# Fitting a nanobody to a Kocuria metallo-endopeptidase

How can a binder cover exposed hydrophobic side chains while also satisfying the charged groups around them? That is the problem posed by a largely helical site on an ImmA/IrrE family metallo-endopeptidase from Kocuria, where methionine, tryptophan and leucines lie among acidic residues.

Target sequence: MYDPWEHAEQLGLSVRYTPSLGTMGLYEHGTIWLLPDMAQRVERCVLAHELSHAVHGDEPTNDRALYARREQRADREAARWLISEGDLRRCAQMTDDMGAWALELDVTGWILTARLQDLEKENAA

Starting nanobody (VHH): QWQLVESGGGLVQAGGSLRLSCTASGFTLPILYMGWYRQTAGNEREWVAFIVLSRLTFYADSVKGRFTISRDNAKNTVYLQMNSLKPEDTAVYYCATSSFIFASDRSWGQGTPVTVSS

The predicted pose of the binder on its target:
Amino acid sequence: MYDPWEHAEQLGLSVRYTPSLGTMGLYEHGTIWLLPDMAQRVERCVLAHELSHAVHGDEPTNDRALYARREQRADREAARWLISEGDLRRCAQMTDDMGAWALELDVTGWILTARLQDLEKENAA
Amino acid sequence: QWQLVESGGGLVQAGGSLRLSCTASGFTLPILYMGWYRQTAGNEREWVAFIVLSRLTFYADSVKGRFTISRDNAKNTVYLQMNSLKPEDTAVYYCATSSFIFASDRSWGQGTPVTVSS
């Protein structure tokens, strides 16, 4: 099972918390910044998202188009790390309520949605 | 505003086939989820098959290999092709749709009866 805290450690990254961050997470110069007191499911997904920025060397930018592309990739990549296709099939055997899938997989709704969208594109090829 | 119209139900002998259709209209957001449920007298409604986006399909174990769900996005229509029908498939079949992942946000059709005689 993918563990984003272990992944951050393997990459030698610092994970720090600040209440005045202005966003849920940020990657900058080898440090991932997180808001404190997020639900564990939310923090897990935010950390995975910021790890995508770290892996690709993304630094803060004022370019709106580039920012949007990086955010979409980060959600898609974090979703791939957090959720396998097998996870989705297992959840479907238990229930048709996809909100319950997000809880079972310990992910947010937006990460689950990103995984479904990514899998849809993958299967179109 | 939001309407779901099911069709294609009826009486069929065991081993036969039926194709159910459900057309959605009046929606304002893209439809994420379209699915089929069934209910027999005295029992809870159970899911049968659903399709997420355009091609991610899921089936209950009791219907795998016999039923096929598909979707025509241009017509906002979902189909359920039911083959090798058994008497235990007798139920009222309901269509459900949603633009969201949460079951509480689903809209439901009125149902179409299917009777499979032995």

All structures and outcomes here are computed rather than measured, so real binding may differ. Residues are numbered sequentially along each chain, without an antibody numbering scheme. Each trial mutates the running best, initially the starting nanobody, and is compared with it.

## 1. Leu53 to Gly and Arg55 to Gly

What happens when Leu53 and Arg55, in the binder's CDR2 loop, both become glycine?

The variant comes out far behind in the prediction and is set aside. Leu53 lies against target Leu116, Gln117 and Glu120, while Arg55 forms a salt bridge and hydrogen bonds with Glu120 and reaches target Asn123 and Ala124. With both side chains gone, the nanobody cannot be placed reliably. Lost contacts and a more flexible loop are plausible causes, though the two mutations cannot be judged separately.

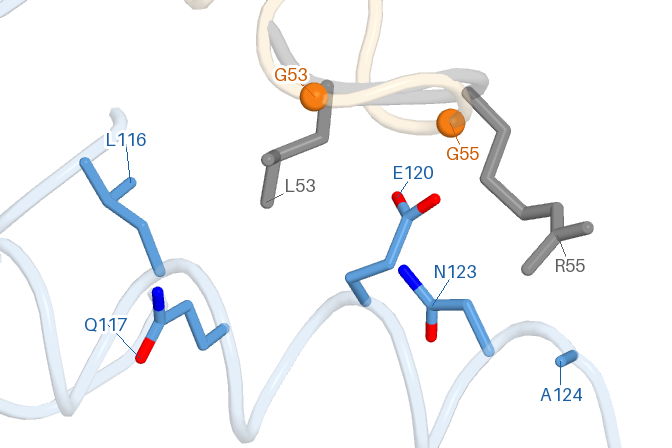
Leu53 to Gly and Arg55 to Gly, overlaid on the earlier pose, with old side chains gray, new residues orange, and target Leu116, Gln117, Glu120, Asn123 and Ala124 blue. In every panel, a dashed line is a polar contact in that particular model; the description keeps to bonds found in a majority of the models.

## 2. Phe58 to Tyr

How does the design respond when Phe58 to Tyr adds a hydroxyl in CDR2?

The mutation is expected to reduce affinity, so phenylalanine stays. Its ring meets target Arg89, Ala92 and Trp101, whereas tyrosine keeps the latter two and loses Arg89. The hydroxyl may be awkward to accommodate without a hydrogen-bonding partner.

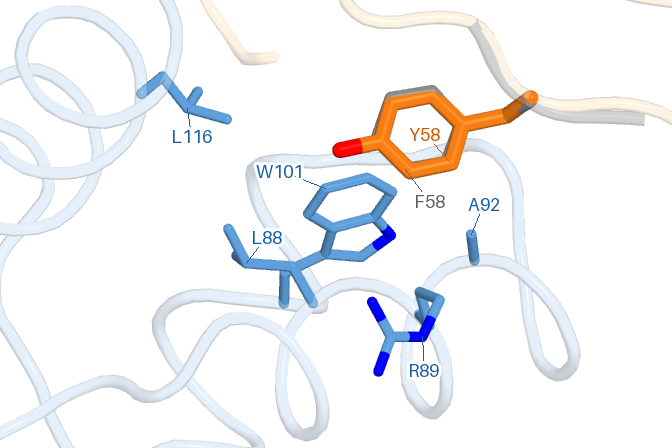
Phe58 to Tyr beside target Leu88, Arg89, Ala92 and Trp101.

## 3. Ile101 to Leu

Does exchanging isomers, Ile101 to Leu in the binder's CDR3, matter?

Leucine comes out ahead in the prediction and enters the running best. Both residues make backbone hydrogen bonds with target Met98 and Gly99. Isoleucine also rests against those residues, while leucine contacts Met98 and extends to target Gly109 and Leu112. Moving the branch away from the backbone seems to let the side chain reach more nonpolar surface. Binder Leu32 also gains contact with Met98, although binder Arg55 no longer lies against target Asn123.

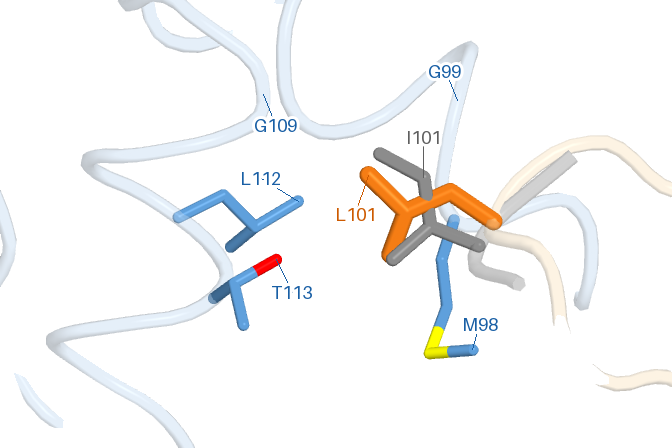
Ile101 to Leu with target Met98, Gly99, Gly109 and Leu112.

## 4. Leu101 to Val

What follows from Leu101 to Val at the same binder position?

A large reduction in affinity is expected, and leucine is retained. Where leucine spans target Met98, Gly109 and Leu112, the valine variant has no dependable docking arrangement. Valine is shorter and branches next to the backbone, so it probably lacks the reach.

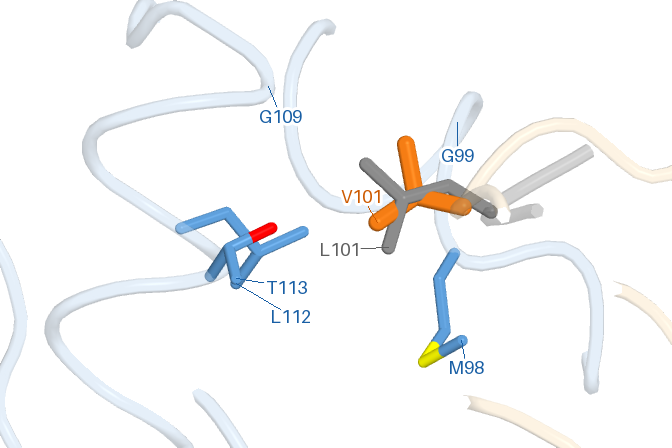
Leu101 to Val near target Met98, Gly109 and Leu112.

## 5. Leu53 to Ile

How does another isomer exchange, Leu53 to Ile in CDR2, fare?

It falls far behind in the prediction and is dropped. Leucine's fit against target Leu116, Gln117 and Glu120 gives way to an uncertain placement of the whole nanobody. Because size and hydrophobicity hardly change, the likely cause is shape, with isoleucine's branch perhaps disturbing the loop or its fit to the helix.

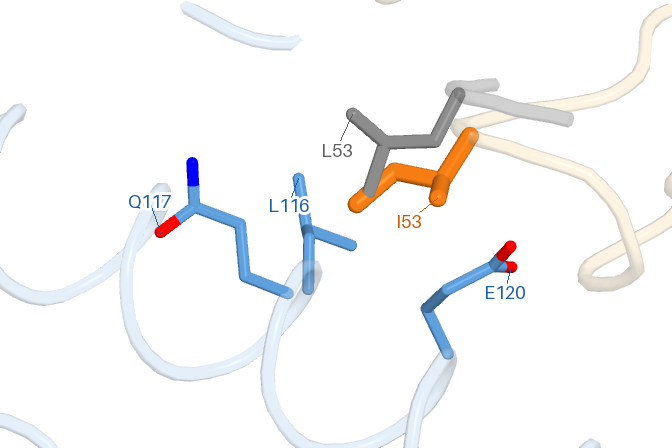
Leu53 to Ile beside target Leu116, Gln117 and Glu120.

## 6. Leu101 to Gln

What does an amide do in CDR3, through Leu101 to Gln?

Predicted affinity drops sharply, leaving the running best unchanged. No trustworthy complex emerges, so glutamine's contacts are unknown. Leucine's partners, target Met98, Gly109 and Leu112, form a largely nonpolar patch that would probably offer an amide little in return for shedding its water.

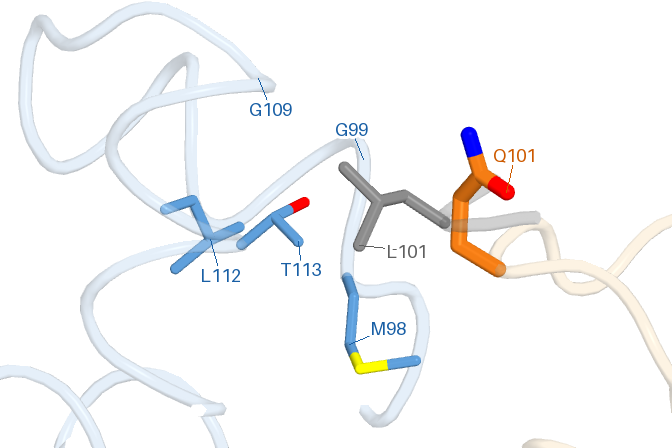
Leu101 to Gln with target Met98, Gly109 and Leu112.

## 7. Leu101 to Met

How does an unbranched, nonpolar side chain compare when binder Leu101 becomes Met?

Methionine comes out behind in the prediction and is not kept. It preserves contact with target Met98 and Leu112 and adds Thr113, but loses Gly109 and the backbone hydrogen bond to Gly99. Its hydrophobicity may sustain the complex, while leucine's compact branch appears to fit more closely.

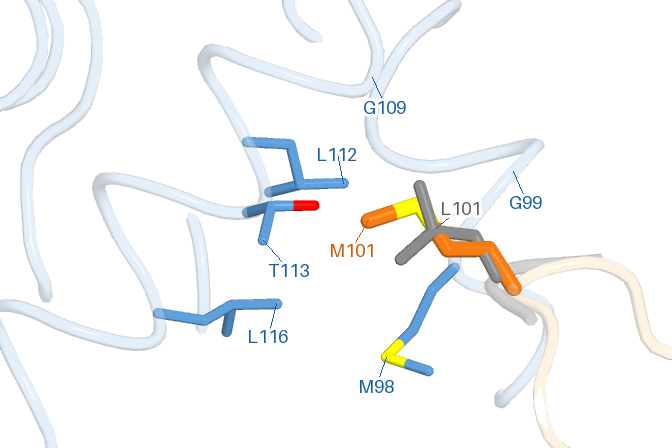
Leu101 to Met among target Met98, Gly99, Gly109, Leu112 and Thr113.

## 8. Phe58 to Leu

What is the effect of making a CDR2 aromatic residue aliphatic, with Phe58 to Leu?

This is expected to reduce affinity greatly, so Phe58 remains. Without the ring against target Arg89, Ala92 and Trp101, the nanobody's position becomes uncertain. Together with the tyrosine result, this suggests a preference for a broad aromatic surface with no polar tip.

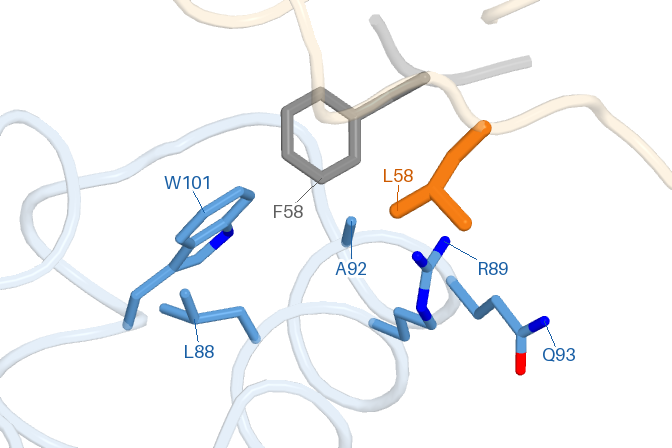
Phe58 to Leu near target Arg89, Ala92 and Trp101.

## 9. Phe50 to Leu and Leu56 to Val

What if two CDR2 side chains shrink together, Phe50 to Leu and Leu56 to Val?

The pair comes out ahead in the prediction, and both mutations are carried forward. Binder position 50 keeps target Trp101 and releases Asp96, while position 56 keeps target Leu119 and Glu120 and releases Leu116.

Elsewhere, binder Trp47 shifts from target Asp96 to Ala92 and Gln93, and binder Arg55 re-forms its salt bridge with Glu120. Target Met98 loses its contact with binder Leu32 and its backbone hydrogen bond with binder Leu101. Smaller side chains may let the interface settle differently, but neither mutation can be credited alone.

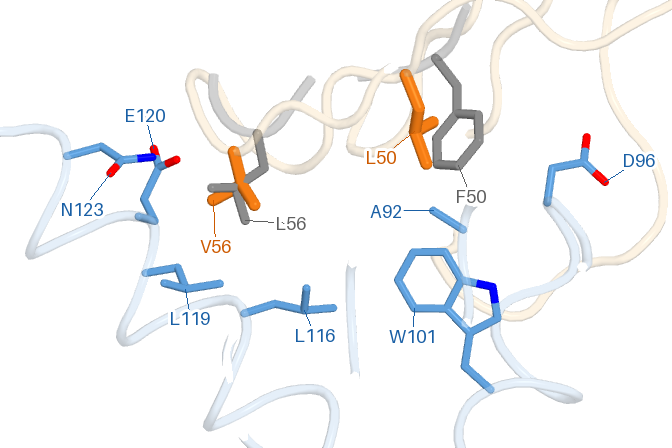
Phe50 to Leu and Leu56 to Val with target Asp96, Trp101, Leu116, Leu119 and Glu120.

## 10. Phe102 to His

How does a more polar ring behave in CDR3, with Phe102 to His?

The prediction is about level, and the running best keeps phenylalanine. By now Phe102 covers target Met98, Gly109 and Leu112, whereas histidine meets only Gly99. Other contacts shift both ways: binder Leu101 regains its backbone hydrogen bond to Met98, Val52 replaces Leu53 against target Leu116, and Arg106 loses a hydrogen bond to target Asp96. These changes may roughly cancel.

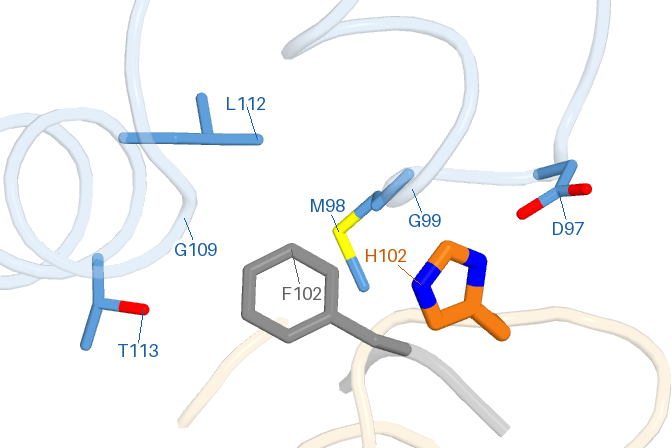
Phe102 to His beside target Met98, Gly99, Gly109 and Leu112.

## 11. Leu101 to Arg

What happens when Leu101 to Arg brings a positive charge into CDR3?

The variant lands far behind in the prediction and is discarded. Leucine at this stage touches target Met98, but arginine finds no consistent partner. Binder Phe102 also loses target Met98 and Gly109, and binder Asp61 loses its hydrogen bond to target Gln93. Despite the target's acidic residues, a long, charged side chain seems to disrupt this nonpolar patch.

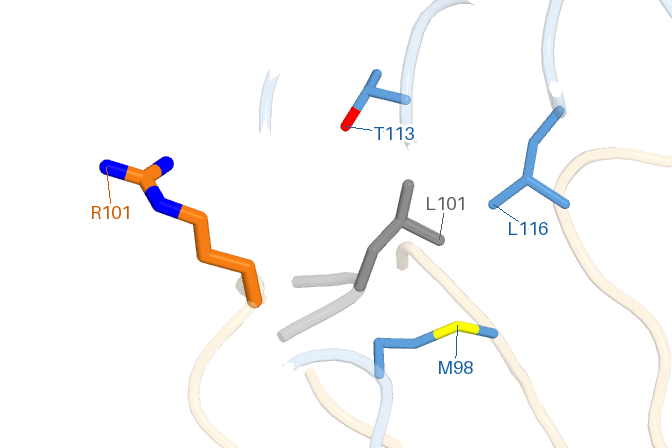
Leu101 to Arg with target Met98, Thr113 and Leu116.

## 12. Ala103 to Ser

Does adding a small hydroxyl group in CDR3, Ala103 to Ser, change anything?

It is expected to enhance affinity, and serine joins the running best. Neither residue makes lasting contact with the target in this setting, although neighbouring binder Phe102 gains target Gly99. An effect on loop shape is possible, but the contacts do not establish a cause.

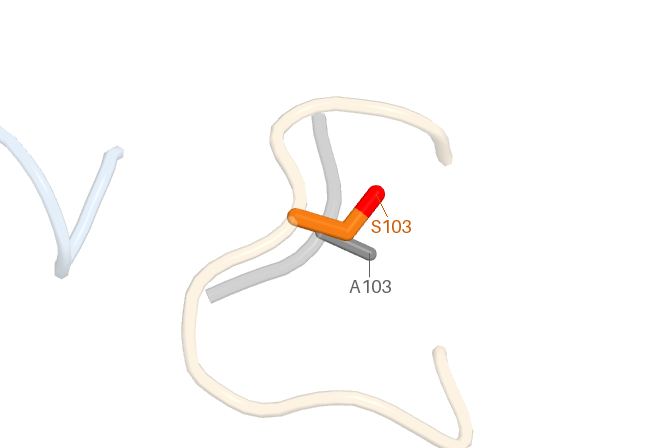
Ala103 to Ser, with no target residue close enough to be drawn.

## 13. Leu50 to Met and Ser104 to Val

What comes of combining Leu50 to Met in CDR2 with Ser104 to Val in CDR3?

The combination moves ahead in the prediction and becomes the running best. Met50 retains target Trp101 and adds Asp96, which leucine does not reach. Val104 sits against target Asp97, which serine only grazes. Both appear to improve coverage of the target's acidic loop without adding charge, though their separate contributions are unknown.

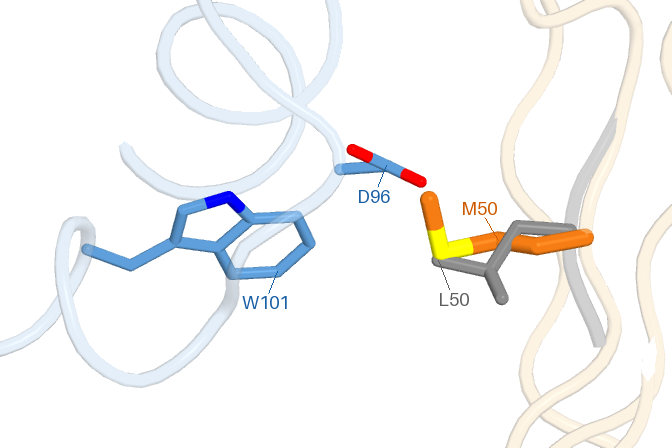
Leu50 to Met beside target Asp96 and Trp101.

## 14. Tyr33 to Met and Ser54 to Asn

How do Tyr33 to Met in CDR1 and Ser54 to Asn in CDR2 fare together?

Expected affinity is essentially unchanged, and neither mutation is adopted. Tyr33 rests against target Met98, which Met33 merely brushes, while binder Met50 shifts from target Asp96 to Met98, perhaps compensating. Asn54 preserves serine's backbone and side-chain hydrogen bonds to target Glu120, suggesting that either polar residue can serve.

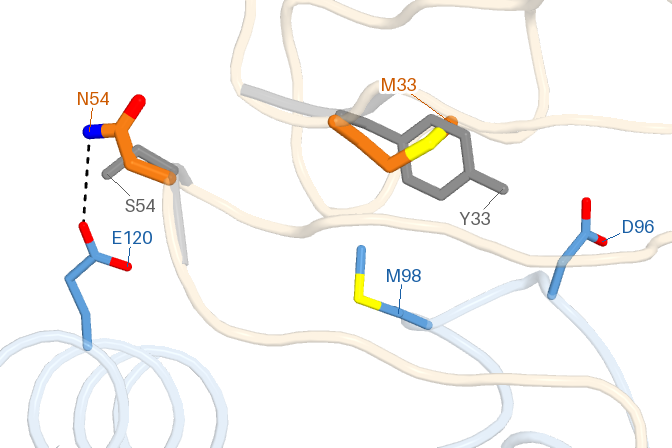
Tyr33 to Met and Ser54 to Asn with target Asp96, Met98 and Glu120.

## 15. Leu53 to Val and Phe102 to Leu

What results from trimming both CDR2 and CDR3, with Leu53 to Val and Phe102 to Leu?

The prediction puts this variant far behind, so the running best stands. Val53 keeps target Leu116 and Glu120 but loses Gln117. Leu102 keeps target Met98, Gly99 and Gly109 but loses Leu112. Binder Arg55 also gives up a hydrogen bond to target Asn123, and new contacts from binder Thr57 and Phe58 apparently do not compensate. The isoleucine result in trial 5 makes the similarly branched Val53 a suspect, but this pair does not isolate it.

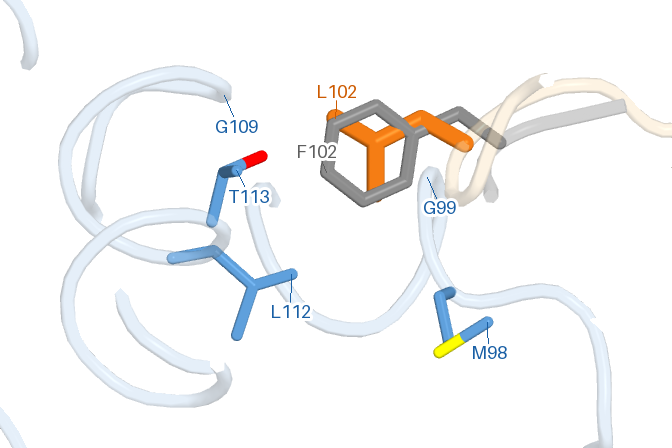
Phe102 to Leu near target Met98, Gly99, Gly109 and Leu112.

## What this target wants from a binder

The overall best is the design from trial 13, which comes out far ahead of the start in the prediction and has a confidently modelled interface. Relative to the start, it carries Phe50 to Met, Leu56 to Val, Ile101 to Leu, Ala103 to Ser and Ser104 to Val.

Final sequence: QWQLVESGGGLVQAGGSLRLSCTASGFTLPILYMGWYRQTAGNEREWVAMIVLSRVTFYADSVKGRFTISRDNAKNTVYLQMNSLKPEDTAVYYCATSSFLFSVDRSWGQGTPVTVSS

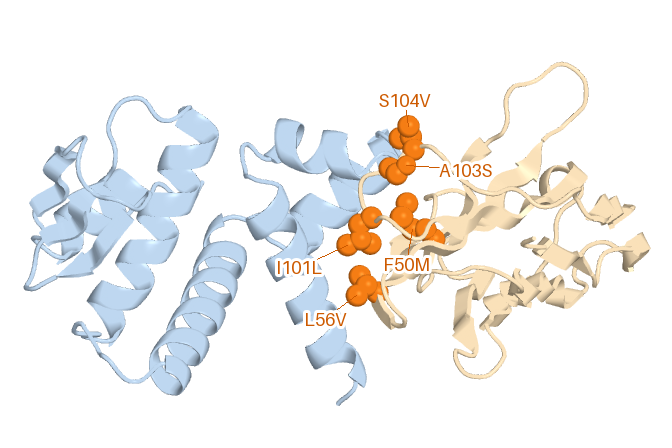
The whole final complex, with the target pale blue, the binder pale orange and side chains that differ from the start as orange spheres.

The predictions favor precisely shaped hydrophobic side chains at three binder positions: leucine at 53 against the target helix bearing Leu116 and Glu120, phenylalanine at 58 against target Ala92 and Trp101, and leucine at 101 beside target Met98. Binder Phe102 covers the adjoining Gly109 and Leu112, although histidine does about as well.

Around this core, the favored design meets the target's acids with polar partners: binder Ser54 and Arg55 for Glu120, and binder Tyr37 and Arg106 for Asp96, the latter pair untested by mutation. The predictions also favor Ser103 and, as parts of paired mutations, Met50, Val56 and Val104.

They argue against shorter, polar or charged residues at binder position 101, where even isoleucine and methionine trail leucine. They also disfavor tyrosine or leucine at 58, branching next to the backbone at 53, and stripping the side chains from 53 and 55 together.